# Shaping a minibinder for a Leptolyngbya DUF4164 protein

Our target was a DUF4164 domain-containing protein from Leptolyngbya sp., or possibly one domain of it: MPNLVMAEQEELATNPSEGGQDKMTQPTDEWAQLEARITANEVELSTLRSDMTQRFTELETRVSSNESSIDLAGLRNMSTARSLAAHQDNVKEVMGELADRVVALVLDLLGRIEAIERRLNRGEE

Our starting point was this 85-residue minibinder: MDEKMKKKLDRFLDELIDVALEGFEAVKKIFEKNGVSAEVIEEVEKAAEAIKEVASPAQLAEALFYLRGFLLIYKSVPRVRRLLS

The predicted pose of the binder on its target:
């Protein structure tokens, strides 16, 4: 499974399209491309927020429905116990996915900013 | 980097923090209703407080790595199969 590292390097090599513009303001073009990437990531973050809210709301509703239909003696009912345990596992999975997606967004932007700054330092002096 | 770009990055960081805090609050509510122990809920609250203190992308990455570590440990804790016992 080492393809992710090679794909990342290839993507960096193929992403420095200088916008197709041949003006001499290439650092401005690179900052504009970074700004577009930040805007795209803001849209993705908004989508993540909506997805997260919907999934947690659905899970909260299922847990609340189980509580509302519980006879206290029925808490030992194996079907109800399995349903509650499954909801806990689903919450852990959703939270883990949220953490992974947020970390990926942060690391992607930090890496792109660092790469642009290294190129600007080499190219301008 | 110019000031416009720094301002845009700061706004993105603020929004990311808000999304993470909303997620922690939702997790806390579901865990409370599902009978998760107070010790686990306090760890979720500690992670949320750490994210509120974030002032830089590096601090955010560190706080999120702590969250991932907490979730891995929580997966290994015995299930709450006893339900409200």
């Amino acid at each position: 499974m080492p393809n992710l590292v090679m794909a990342e390097q290839e993507e960096l090599a193929t992403n420095p399209s200088e916008g197709g513009q041949d003006k001499m303001t290439q650092p401005t073009d690179e900052w504009a491309q970074l700004e577009a990437r930040i805007t795209a990531n803001e849209v993705e973050l908004s989508t993540l927020r909506s997805d997260m809210t919907q999934r947690f709301t659905e899970l909260e509703t299922r847990v609340s429905s189980n509580e509302s239909s519980i006879d206290l003696a029925g808490l030992r009912n194996m079907s109800t116990a399995r349903s509650l345990a499954a909801h806990q596992d689903n919450v852990k999975e959703v939270m883990g996915e949220l953490a992974d997606r947020v970390v990926a967004l942060v690391l992607d932007l930090l890496g792109r900013i660092e790469a642009i700054e290294r190129r600007l330092n080499r190219g301008e002096e | 980097m110019d000031e416009k770009m720094k301002k845009k990055l700061d706004r993105f960081l603020d929004e990311l923090i808000d999304v993470a805090l909303e997620g922690f609050e939702a997790v806390k509510k579901i865990f409370e209703k599902n009978g998760v122990s107070a010790e686990v809920i306090e760890e979720v609250e500690k992670a949320a407080e750490a994210i509120k203190e974030v002032a830089s992308p590096a601090q955010l990455a560190e706080a999120l790595f702590y969250l991932r570590g907490f979730l891995l440990i929580y997966k290994s804790v015995p299930r709450v199969r006893r339900l409200l016992s």

The site lay along the target's helices. It mixed hydrophobic side chains, such as Trp31, Phe56, Val91 and Val102, with charged ones, such as Glu35, Glu42 and Arg49. None of these binders was made or tested, so every structure and binding effect here is a prediction.

The starting design had no reliable placement on the target. Each variant was compared with the best design so far, which we'll call the incumbent.

## 1. M5W, L9Y and L64K

Once the binder acquired M5W, L9Y and L64K, the predicted complex was less stable. Helix 1 gained two bulky aromatics, and helix 3 traded a leucine for a charge. Neither design could be placed reliably, so contacts offered no explanation, and the start remained the incumbent.

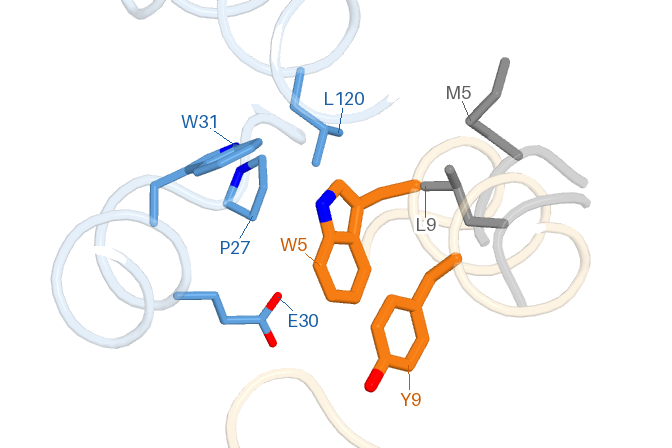
M5W and L9Y, old side chains gray and new ones orange, with the target's Pro27, Glu30, Trp31 and Leu120 in blue. Each close-up shows one of several predicted models, with close polar atoms joined by dashes; some don't hold up in repeat predictions, and the text doesn't count them.

## 2. A20V

The A20V variant, built from the incumbent, was predicted to be the stronger binder. It now had a definite placement, with Val20 on helix 1 resting against the target's Val102. Valine's two extra methyl groups probably helped fill a hydrophobic gap. The change was kept.

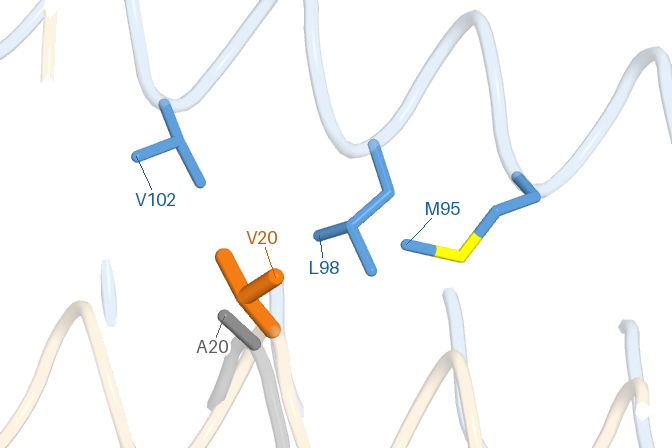
A20V with the target's Met95, Leu98 and Val102.

## 3. N34L

Bottom line on N34L: greatly improved predicted binding. At the end of helix 1, asparagine had lain against the target's Val63 and Gln88. Leucine kept those partners and added Leu84 and His87, suggesting that this patch preferred a nonpolar neighbour. Elsewhere, binder Leu71 and Tyr74 let go of target Met95 and Lys92. This variant became the incumbent.

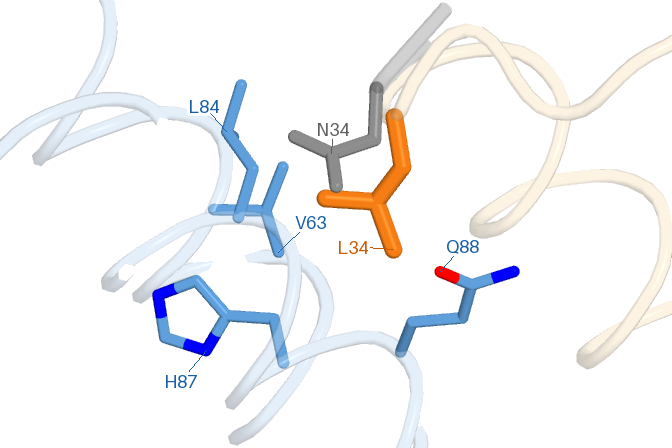
N34L with the target's Val63, Leu84, His87 and Gln88.

## 4. F31M

With F31M, the modelled complex was far less stable. Phe31 on helix 1 had covered the target's Gln88, Val91 and Lys92, whereas methionine found no lasting partner. A flexible chain apparently could not replace the broad ring. Despite some new contacts elsewhere, the change was dropped.

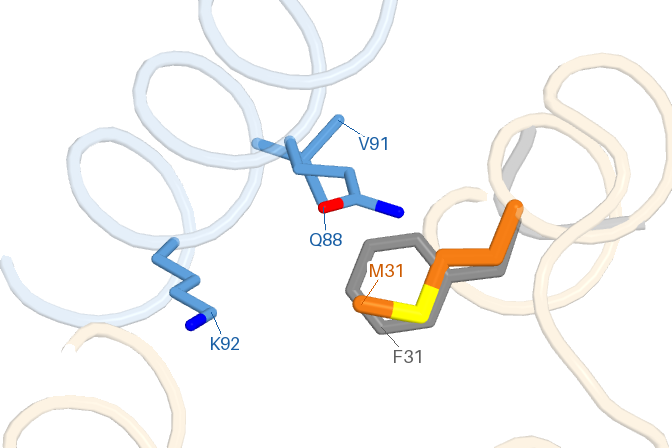
F31M with the target's Gln88, Val91 and Lys92.

## 5. I30F

The I30F variant was computed to be a much weaker binder than the incumbent. Ile30 on helix 1 had nestled among the target's Phe56, Glu60 and Val91. With phenylalanine, the binder's placement became uncertain, perhaps because the ring was too large for that space. Isoleucine stayed.

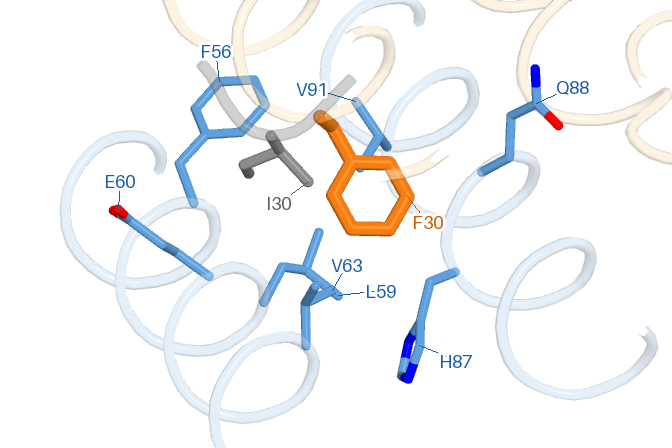
I30F overlaid on the earlier placement, with target residues including Phe56, Glu60 and Val91.

## 6. K29R, I30V and P57W

The verdict on K29R, I30V and P57W: much poorer predicted binding. On helix 1, Arg29 kept the salt bridge to target Glu60 but lost the packing, and Val30 no longer reached target Phe56. On helix 3, Trp57 met target Val106 and Leu109, where proline had met Leu110.

The binder also shifted, pulling its Lys8 from target Thr39 and Glu42, and its Phe12 from target Ile38. We can't blame any single change, and none was kept.

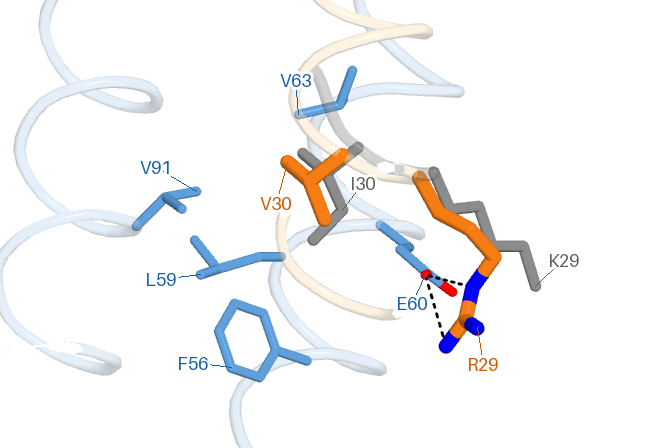
I30V and K29R with target residues including Phe56, Glu60 and Val91.

## 7. K4D

When the binder took on K4D, the predicted complex was far less stable. Lys4, early in helix 1, had only grazed the target's Glu35, yet aspartate left the binder without a dependable placement. Repulsion between the two acids was a plausible cause. Lysine was retained.

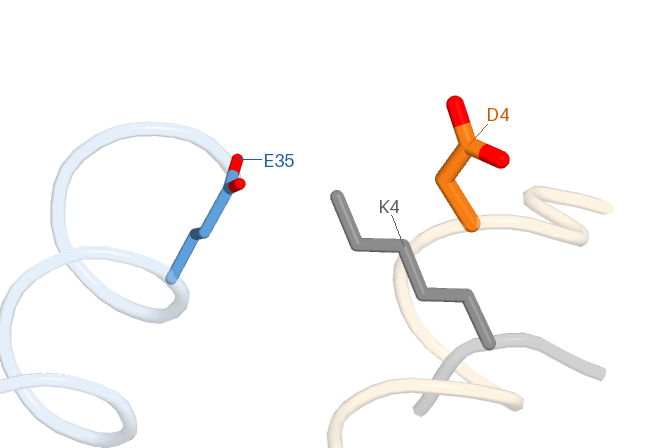
K4D with the target's Glu35.

## 8. L16Y

Built from the same incumbent, the L16Y variant was predicted to bind far more weakly. Leu16, midway along helix 1, had bridged the target's Leu45 and Val102. Tyrosine gave no clear binding arrangement; its bulk and hydroxyl probably suited this hydrophobic spot poorly. Leucine stayed.

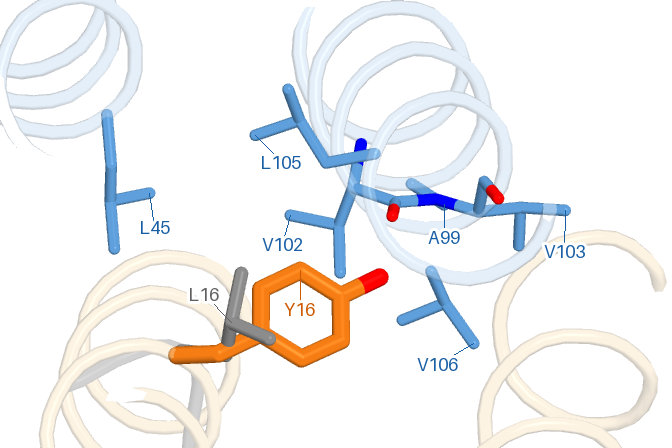
L16Y overlaid on the earlier placement, with target residues including Leu45 and Val102.

## 9. D2P, L67I and L71R

Bottom line on D2P, L67I and L71R: improved predicted binding. In the binder's opening loop, Asp2 had lacked a regular partner, but proline lay against the target's Trp31. In a later loop, position 67 stayed out of steady contact, and Arg71 gave up leucine's faint touch on target Lys92. Proline looked the likeliest contributor, though this variant alone couldn't establish that. All three were carried forward.

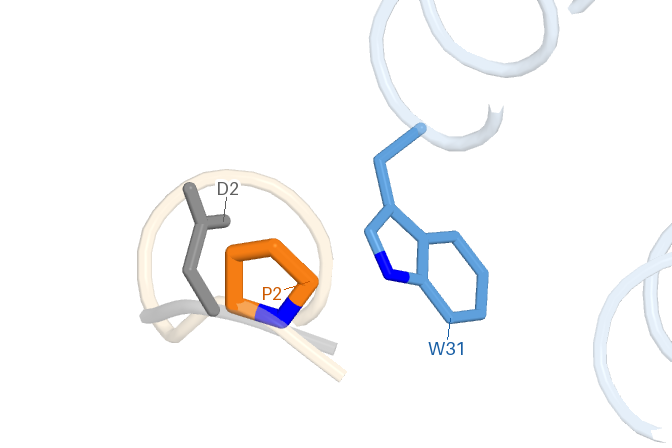
D2P with the target's Trp31.

## 10. P2D

With the reversal P2D, the modelled complex was far less stable. The contact with target Trp31 vanished, and a new one between binder Phe70 and target Met95 did not compensate. Notice that this isolated position 2: proline mattered, probably because its nonpolar ring sat well against tryptophan. It remained in place.

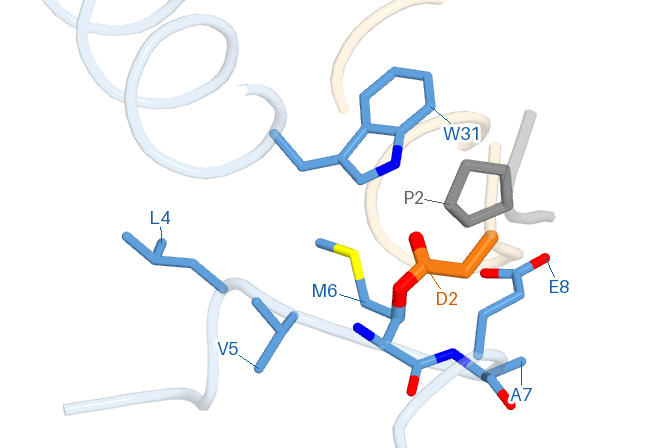
P2D with the target's Trp31 and its stretch from Leu4 to Glu8.

## 11. L64F

The L64F variant came out as the weaker binder in the prediction. Leu64 on helix 3 had fitted against the target's Ala99, Val102 and Val103, while phenylalanine merely brushed Val103. Binder Leu60 and Phe65 lost their contacts too, as though the ring had propped the helix away. Contacts gained elsewhere did not save the variant.

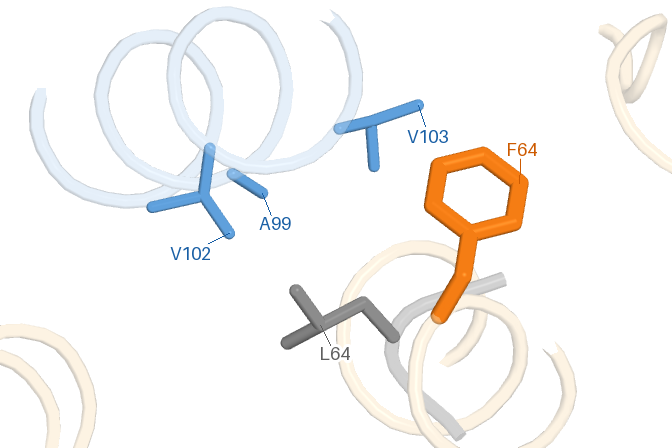
L64F with the target's Ala99, Val102 and Val103.

## 12. M5K

The verdict on M5K: much poorer predicted binding. Met5 on helix 1 had tucked against the target's Trp31, Leu34 and Glu35. You might expect lysine to suit that glutamate, but the binder lost its defined placement. Hydrophobic packing seemed to matter more here, and methionine stayed.

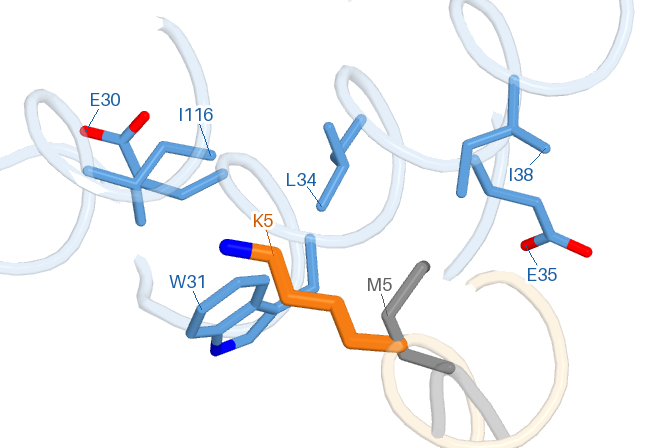
M5K overlaid on the earlier placement, with target residues including Trp31, Leu34 and Glu35.

## 13. I73V

After I73V, the predicted complex was about as stable as before. This binder loop residue had only skimmed the target's Gly96 and Ala99, so little was presumably lost when valine fell out of contact. Binder Lys29 gained a salt bridge to target Glu60, but the incumbent stood.

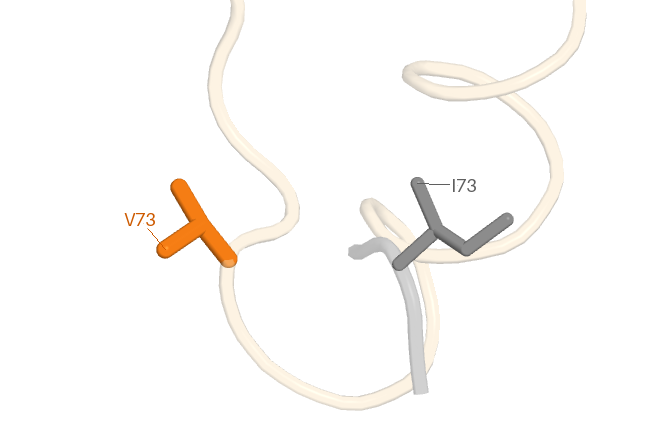
I73V, with no target residue near enough to draw.

## 14. L83M

The L83M variant was predicted to be neither clearly stronger nor weaker. On helix 4, neither side chain held on to the target, which may explain the tolerance. Binder Phe65 lost touch with target Val103 at no evident cost. The change was not adopted.

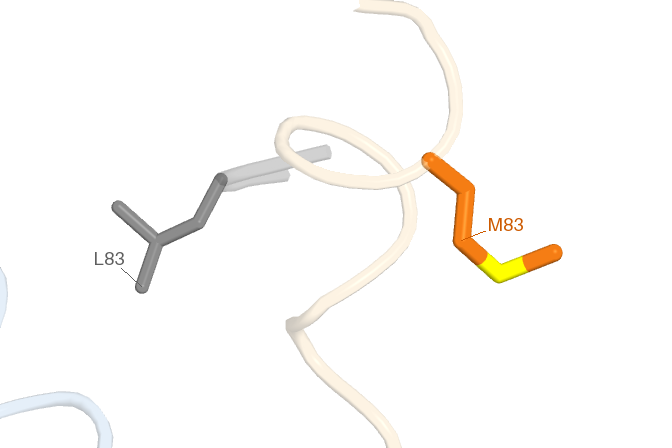
L83M, with no target residue within drawing range.

## 15. F24L

Bottom line on F24L: predicted binding essentially unaffected. Both side chains reached from helix 1 to the target's Met95, so a smaller hydrophobe apparently sufficed. Binder Phe65 again parted from target Val103. The incumbent kept its phenylalanine.

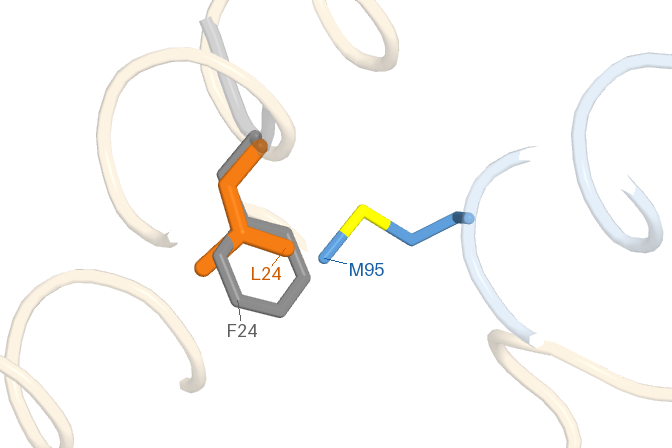
F24L with the target's Met95.

## 16. L60F

Once the binder acquired L60F, the computed complex was less stable. Leu60 on helix 3 had touched the target's Val102, and phenylalanine reached Val106 as well. The contacts therefore didn't explain the loss, although the ring may have fitted awkwardly. Leucine stayed.

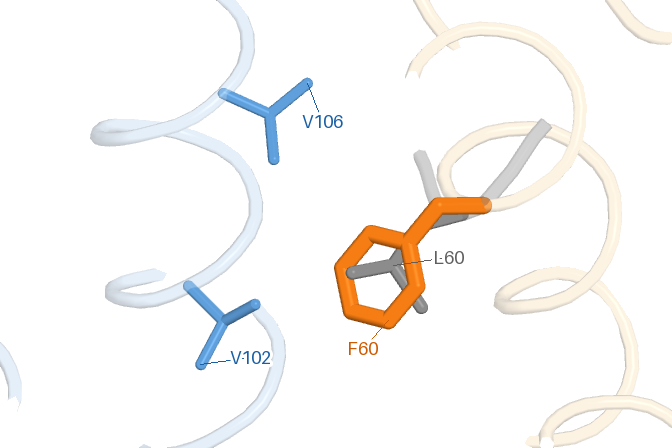
L60F with the target's Val102 and Val106.

## 17. K8R, A26S and A61M

The variant carrying K8R, A26S and A61M was predicted to be by far the weaker binder. On helix 1, Lys8 had lain along target Glu35 and Ile38, hydrogen-bonded to Thr39 and formed a salt bridge with Glu42. Binder Ala26 had met target Phe56, while Ala61 on helix 3 had grazed target Val103 and Val106. Any of the larger replacements might have disturbed the fit, but without a trustworthy placement we can't say which. All were discarded.

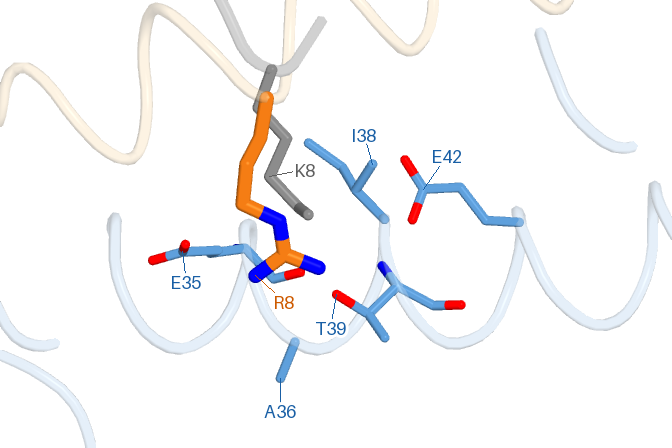
K8R overlaid on the earlier placement, with target residues including Glu35, Ile38, Thr39 and Glu42.

## What this target wants

The best design came from variant 9 and carried D2P, A20V, N34L, L67I and L71R. Its predicted binding was far better than the start's, and its interface was modelled with confidence.

Here is its sequence: MPEKMKKKLDRFLDELIDVVLEGFEAVKKIFEKLGVSAEVIEEVEKAAEAIKEVASPAQLAEALFYIRGFRLIYKSVPRVRRLLS

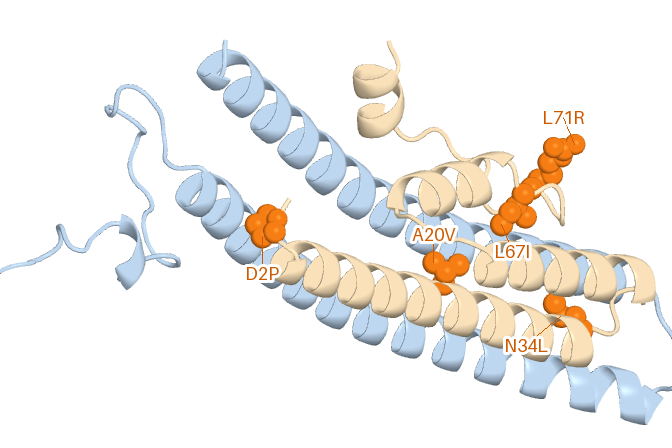
The final complex, with the target pale blue, the binder pale orange and side chains that differ from the start as orange spheres.

So, what did the predictions favor? Above all, a long hydrophobic face on the binder's helix 1: Met5, Leu9, Phe12, Leu16, Val19, Val20, Val27, Ile30, Phe31 and Leu34. Pro2 extended that face to the target's Trp31, and leucines at binder positions 60 and 64 supported it around target Val102. Alongside ran complementary charges, with binder Lys4, Lys8 and Glu22 meeting target Glu35, Glu42 and Arg49.

Shape mattered too. The predictions favored proline at binder position 2, valine at 20, an aromatic ring at 31 and leucine at 34, while tolerating conservative changes at 24, 73 and 83. They argued against an acid at 2 or 4, lysine at 5, and aromatic rings in place of the branched aliphatic side chains at 16, 30, 60 and 64.